A helical methionine, covered by the binder's CDR2 loop, marked the site on the target, an HTH luxR-type domain-containing protein from Paracoccaceae. The binder was a nanobody. All structures and binding effects here were inferred by computation, not observed.

Target sequence: MTALPPNAFTAHGSMGLHVMAAMAHFGTSRLSEREAEVAQLILQGHSSKVIARMLGNSPETVKVFRKRIHTKLGLATSAELFSLFLAALCAAPHGSTDDPLIHLN

Starting nanobody, numbered sequentially along its chain: QVQLQESGGGSVQAGGSLTLSCAASGYTIRNGVMGWFRQAPGKENEGVAAILLLSGLTTYADSVKGRFTISRDNAKDTVYLRMNSLKPEDTAIYYCASVARNRGTGRWEEYWGQGTQVTVSS

Modelled complex:
Amino acid sequence: MTALPPNAFTAHGSMGLHVMAAMAHFGTSRLSEREAEVAQLILQGHSSKVIARMLGNSPETVKVFRKRIHTKLGLATSAELFSLFLAALCAAPHGSTDDPLIHLN
Amino acid sequence: QVQLQESGGGSVQAGGSLTLSCAASGYTIRNGVMGWFRQAPGKENEGVAAILLLSGLTTYADSVKGRFTISRDNAKDTVYLRMNSLKPEDTAIYYCASVARNRGTGRWEEYWGQGTQVTVSS
Repeated sequence: MTALPPNAFTAHGSMGLHVMAAMAHFGTSRLSEREAEVAQLILQGHSSKVIARMLGNSPETVKVFRKRIHTKLGLATSAELFSLFLAALCAAPHGSTDDPLIHLN
Repeated sequence: QVQLQESGGGSVQAGGSLTLSCAASGYTIRNGVMGWFRQAPGKENEGVAAILLLSGLTTYADSVKGRFTISRDNAKDTVYLRMNSLKPEDTAIYYCASVARNRGTGRWEEYWGQGTQVTVSS
């Protein structure tokens, strides 16, 4: 047996594994690589200070990324970012391995 | 071209321990997800554990919580599954998997290792 079917994270996993896969690539279709990383860490509940440390940036640089993320995604608050993620998860087809945002208009 | 290679499988007595490794190559792991899945004879694949590579956030199947630990080492291209208090029910082929961006297609894709056998005898 040399190959396994694709989409195992979404097809054979629990809801937790589906969410983990979606989180891992959330925002990569609409944001820069670094912006997507920051957005993902915000969704995971990290402060700007912690995010800066994780990414090797200053907190001021993270604040700039937060502003860019909100602008690019049309958001006013971090709570709206979480709501967007939930909406994207709900819109993503079962078995999807892409950025869930591509399933929203 | 992402390649995943599992190692560390083998046979142990019930109550024993094993640590599996999954080494990734052809892939810059800055963010993404890596996880472990298993397939026992006559059963479908089930997810065992996963880790978000950027943050270290983990999740586990209920059947292994408290017994298995997924981790990533300092090299950042290898994840481990430490399996303690092994039971005969844990006997399976264990596969590591990753969701990573394929640079050739620009798409996020799942990649799989070849699998490693774990056998737990009573």

Initially, binder Leu52, Leu57 and Thr59 surrounded that methionine, Met20, while binder Val33, Phe37, Ala97 and Val99 gathered around target Phe9. Binder Arg30 formed a salt bridge with target Glu37. Each trial started from the current lead, the best design up to that point.

## Trial 1: L57M+T59W

Following L57M+T59W, predicted binding was greatly enhanced. In CDR2, Met57 kept the contact with target Met20 and added Gln44. Thr59 had touched only target Met20, whereas Trp59 also covered Gly16 and Leu17. Broader burial of this helix probably helped, though neither replacement was tested alone. Both were carried forward.

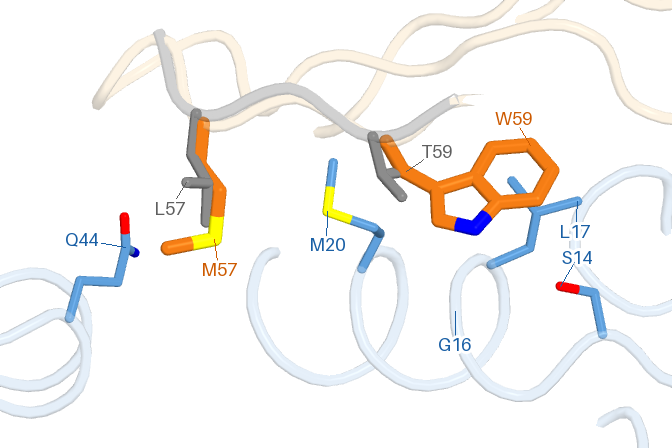
T59W and L57M, with old side chains gray, new ones orange, and target residues including Gly16, Leu17, Met20 and Gln44 blue. In every panel, a dashed line is a polar contact in that particular model; the text counts only contacts that most of the models share.

## Trial 2: L54Y+A97M

Introducing L54Y+A97M sharply decreased predicted affinity. Leu54 in CDR2 had rested against target Glu37 and Leu41, and Ala97 in CDR3 against target Phe9. The variant could not be placed reliably, so crowding by the larger side chains is only a guess.

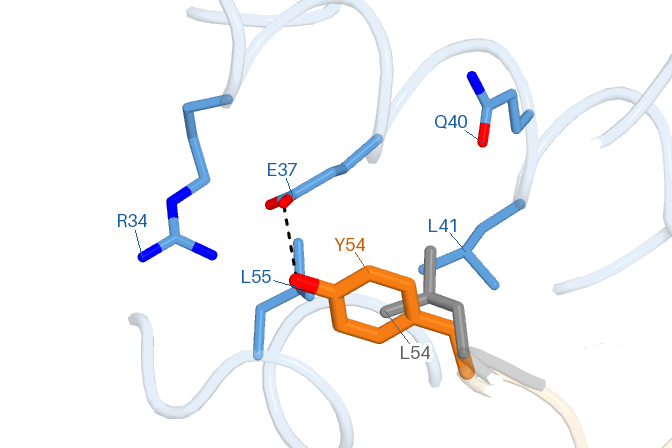
L54Y beside target Glu37, Leu41 and Leu55.

## Trial 3: L54F+S55I

L54F+S55I was flagged for a possible large loss of computed affinity. Isoleucine lacks the hydroxyl with which binder Ser55 hydrogen-bonded to target Gln44, and phenylalanine again put a ring at binder position 54. No dependable structure emerged to show which mattered.

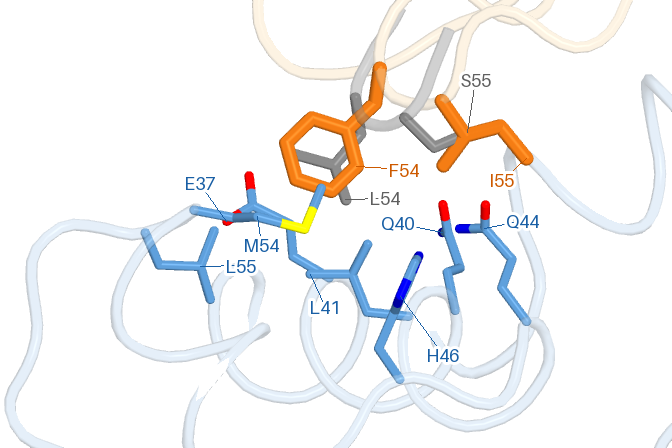
L54F and S55I near target Glu37, Leu41 and Gln44.

## Trial 4: G32M+M57W

The G32M+M57W variant was predicted to bind far less tightly than the current lead. Gly32 in CDR1 had grazed target Ala24, while methionine there found no stable partner. Binder Trp57 kept target Gln44 but traded Met20 for Met23, and binder Asn31 lost its hydrogen bond to target Glu37. Added bulk may have displaced either loop.

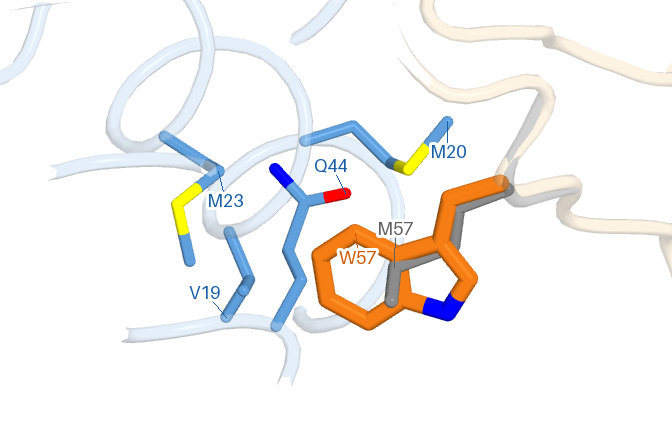
M57W with target Met20, Met23 and Gln44.

## Trial 5: L52I+R103K

Per the model, binding moved downward after L52I+R103K. Binder Leu52 had spanned target Met20, Met23 and Ala24; isoleucine, which branches nearer the backbone, missed Ala24. Neither arginine nor lysine at CDR3 position 103 engaged the target steadily, making position 52 the likelier cause.

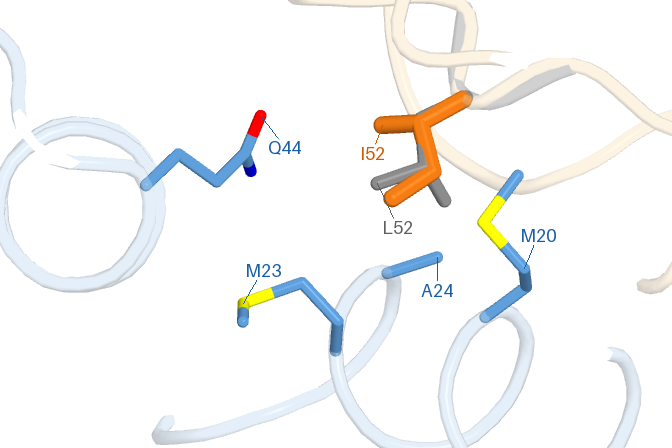
L52I against target Met20, Met23 and Ala24.

## Trial 6: S55T+E110D

As a result of S55T+E110D, predicted affinity fell steeply. Binder Thr55 leaned on target Leu41 and Gln44 without serine's hydrogen bond. In CDR3, the shorter Asp110 still touched target Asn7 and bonded to the Ala8 backbone, but no longer packed against Ala8. Binder Asn31 also lost its bond to target Glu37.

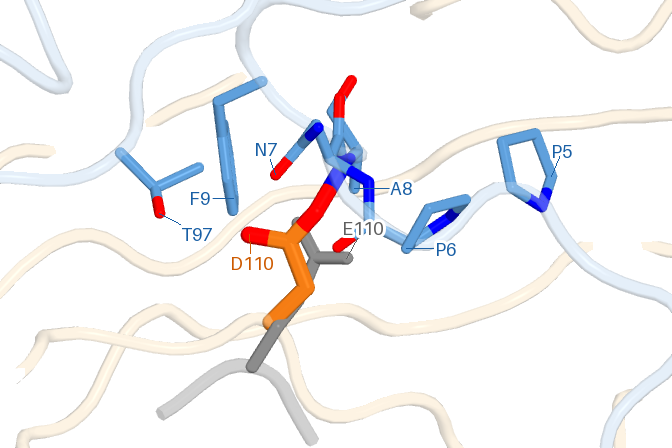
E110D beside target Asn7, Ala8 and Phe9.

## Trial 7: I51W+W59I

Following I51W+W59I, modelled binding was greatly reduced. The pair added bulk at CDR2 position 51, previously only brushing target Met20, and removed the ring covering target Gly16, Leu17 and Met20. The resulting complex was too uncertain to interpret.

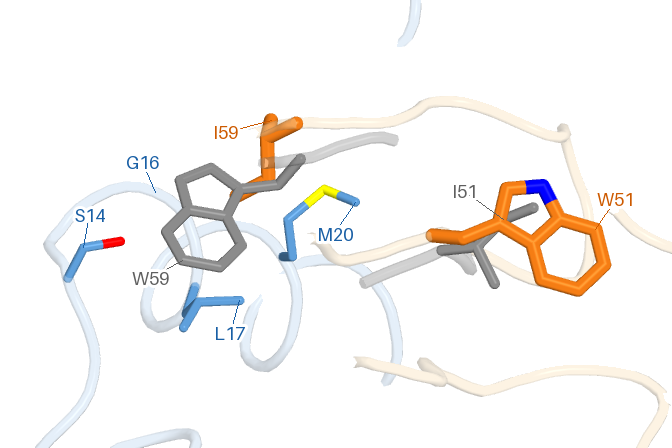
W59I and I51W near target Gly16, Leu17 and Met20.

## Trial 8: R30T+W59T

Introducing R30T+W59T strongly decreased expected affinity. Thr30 in CDR1 could not sustain arginine's salt bridge to target Glu37, and binder Asn31 lost its bond there too. Binder Thr59 reached the same residues as tryptophan, presumably burying less of them. Either replacement could have been costly.

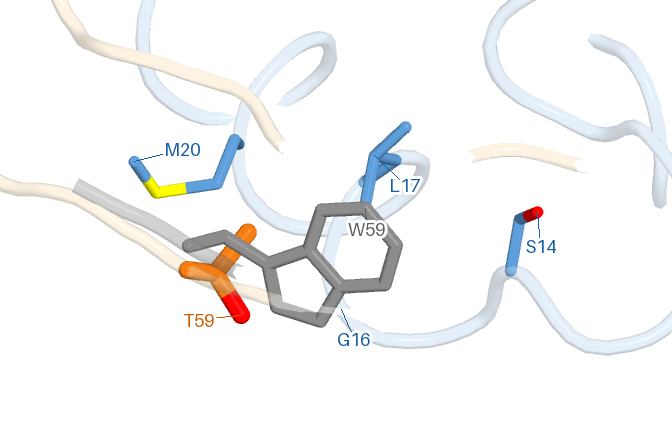
W59T with target Gly16, Leu17 and Met20.

## Trial 9: V99E+E110L

V99E+E110L was flagged for a possible gain in computed affinity. Binder Glu99 stayed against target Phe9 and turned valine's nonpolar contact with target His25 into a hydrogen bond. Binder Leu110 gave up a backbone hydrogen bond but lay against target Pro6, Ala8 and Phe9. A polar partner plausibly suited the histidine, although the effects were not separated. Both replacements entered the current lead.

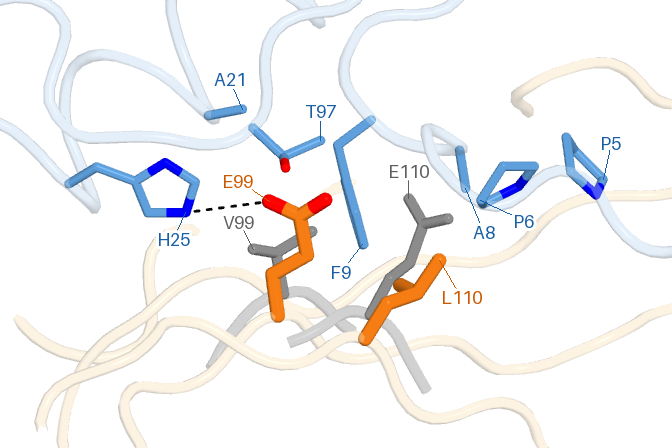
E110L and V99E among target Pro6, Ala8, Phe9 and His25.

## Trial 10: L54V+S98N

The modelled L54V+S98N complex held together less tightly than that of the current lead. Binder Val54 retained target Glu37 and Leu41 and added Gln40, while CDR3 position 98 still only skimmed target Phe9. The clearest loss was indirect: binder Asn31's hydrogen bond to target Glu37.

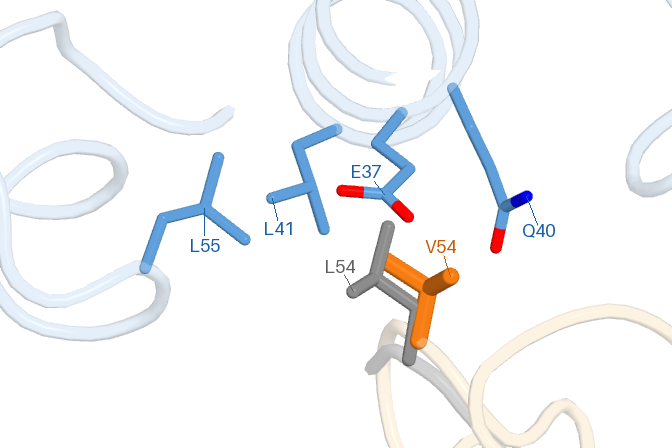
L54V beside target Glu37, Gln40 and Leu41.

## Trial 11: E99D+L110Q

Per the model, binding moved upward after E99D+L110Q. Binder Asp99 kept glutamate's contacts with target Phe9 and His25 and added a hydrogen bond to Asn7. Binder Gln110 left leucine's nonpolar contacts for that same asparagine, and binder Arg101 took over from Arg103 in a salt bridge to target Glu33. The shorter acid may have fitted better between its polar partners. Both replacements were kept.

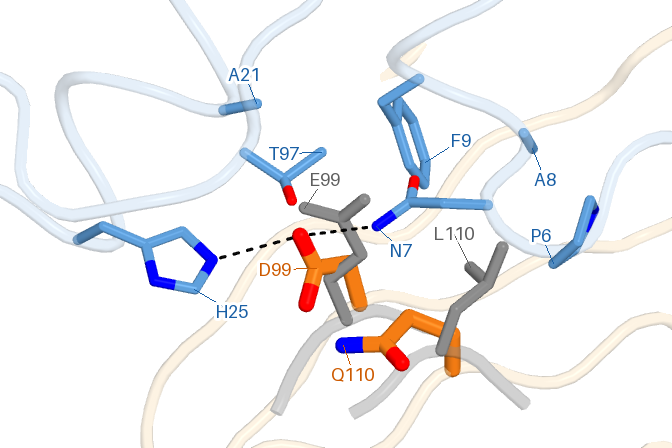
E99D and L110Q with target Asn7, Phe9 and His25.

## Trial 12: V33T+L54I

As a result of V33T+L54I, predicted affinity decreased. Both positions kept their partners, with binder Thr33 adding target Met20 and binder Ile54 adding target Leu55. However, binder Met57 left target Gln44, and framework Trp112 lost its bond to the target's Pro5 backbone. These mixed changes offered no clear explanation.

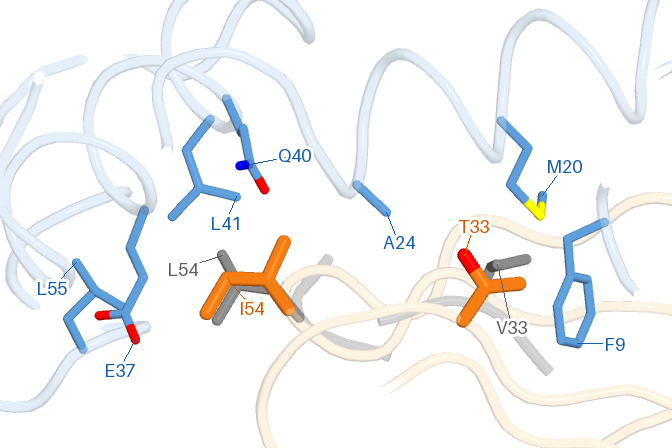
L54I and V33T near target Phe9, Met20, Leu41 and Leu55.

## Trial 13: L52R+S55R

Following L52R+S55R, computed binding was much reduced. Binder Arg52 gained hydrogen bonds to target Gln40 and Gln44 but lost Ala24. Binder Arg55 abandoned serine's bond to target Gln44 for contact with Met54, and binder Trp59 slipped off target Met20. Long, charged side chains probably suited this largely nonpolar patch poorly.

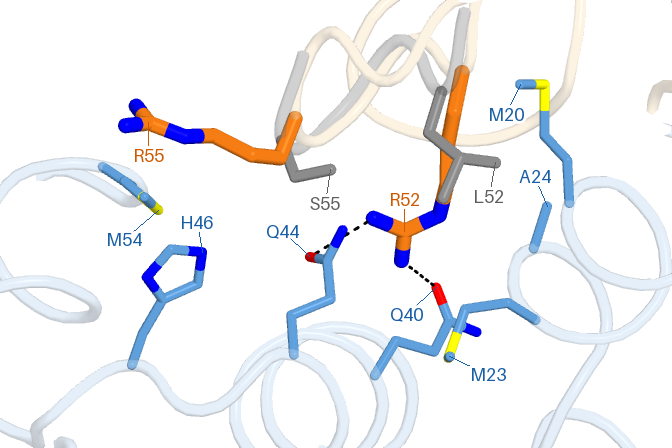
L52R and S55R among target Met20, Gln40, Gln44 and Met54.

## Trial 14: G32L+L52I

Introducing G32L+L52I greatly decreased predicted affinity. Binder Ile52 kept all of leucine's partners this time, while binder Leu32 made no lasting contact and Trp112 lost its bond to target Pro5. The drop exceeded that in trial 5, suggesting a cost to replacing glycine, though the backgrounds differed.

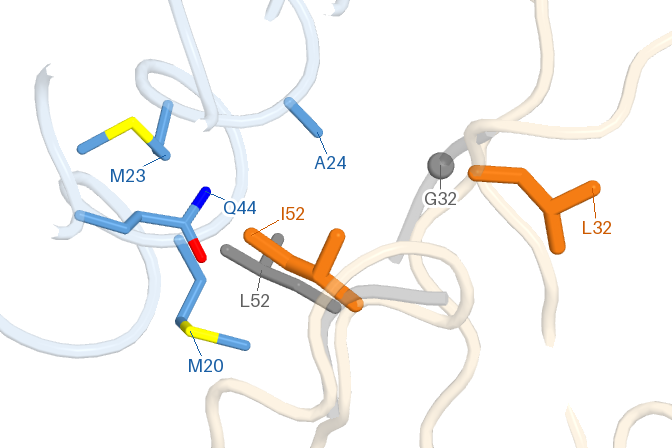
L52I and G32L by target Met20, Met23 and Ala24.

## Trial 15: L52D+W59M

L52D+W59M was flagged for a possible large drop in modelled affinity. Binder Asp52 largely withdrew from leucine's nonpolar patch, consistent with the cost of burying a charge. Binder Met59 kept tryptophan's partners with less surface to offer, and framework Phe37 and Asn45 lost interactions with target His12.

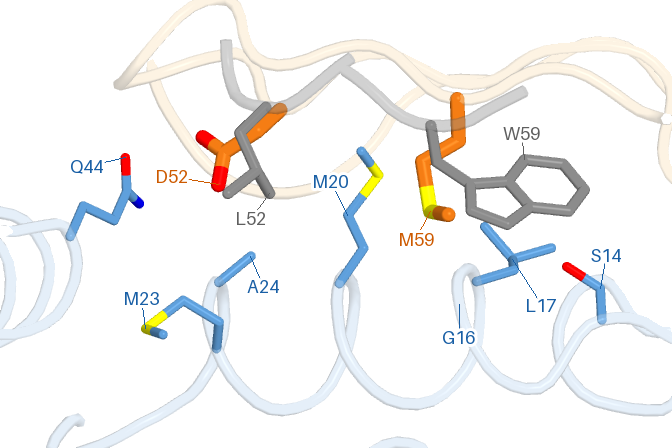
W59M and L52D with target Leu17, Met20, Met23 and Ala24.

## Trial 16: G32Y+S55T

The G32Y+S55T variant was expected to bind far less tightly than the current lead. Binder Tyr32, like glycine, only grazed target Ala24, and binder Thr55 preserved the bond to target Gln44. The losses lay elsewhere, including binder Trp59's contact with target Met20 and binder Arg101's salt bridge, perhaps because the nanobody shifted.

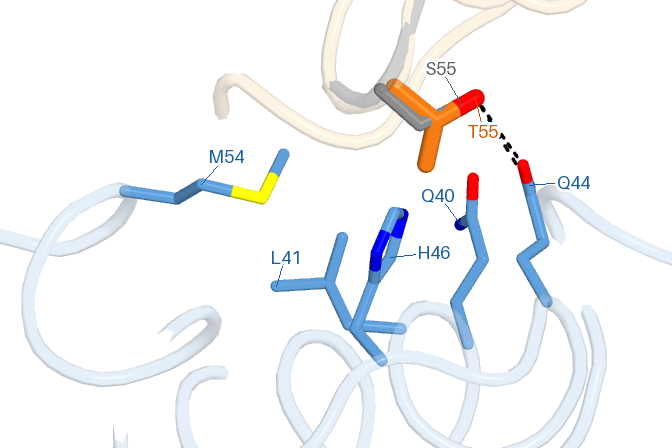
S55T beside target Leu41 and Gln44.

## The resulting design

The best design came from trial 11. It carried L57M+T59W+V99D+E110Q relative to the start and was predicted to bind far better, with a confidently modelled interface.

Final sequence: QVQLQESGGGSVQAGGSLTLSCAASGYTIRNGVMGWFRQAPGKENEGVAAILLLSGMTWYADSVKGRFTISRDNAKDTVYLRMNSLKPEDTAIYYCASDARNRGTGRWEQYWGQGTQVTVSS

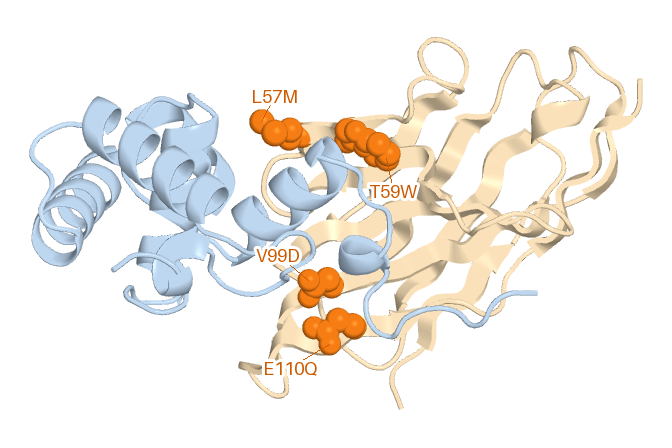
The whole final complex, with the target pale blue, the binder pale orange and side chains differing from the start as orange spheres.

The predictions favored broad nonpolar cover around target Met20, supplied by binder Leu52, Met57 and Trp59. Alongside, they favored binder Leu54 against target Leu41 and a small hydroxyl, binder Ser55, bonded to target Gln44. In CDR3, they preferred a short acid at 99, bridging target Asn7 and His25, paired with glutamine at 110. Binder Arg30 and Arg101 met target Glu37 and Glu33, while binder Phe37, Asn45, Tyr95, Trp108 and Trp112 provided contacts never tested by replacement.

Since replacements came in pairs, the cautions are inferences. The predictions disfavored bulk at binder position 32, charge or isoleucine at 52, rings or beta-branched side chains at 54, larger residues at 55, and smaller ones than tryptophan at 59.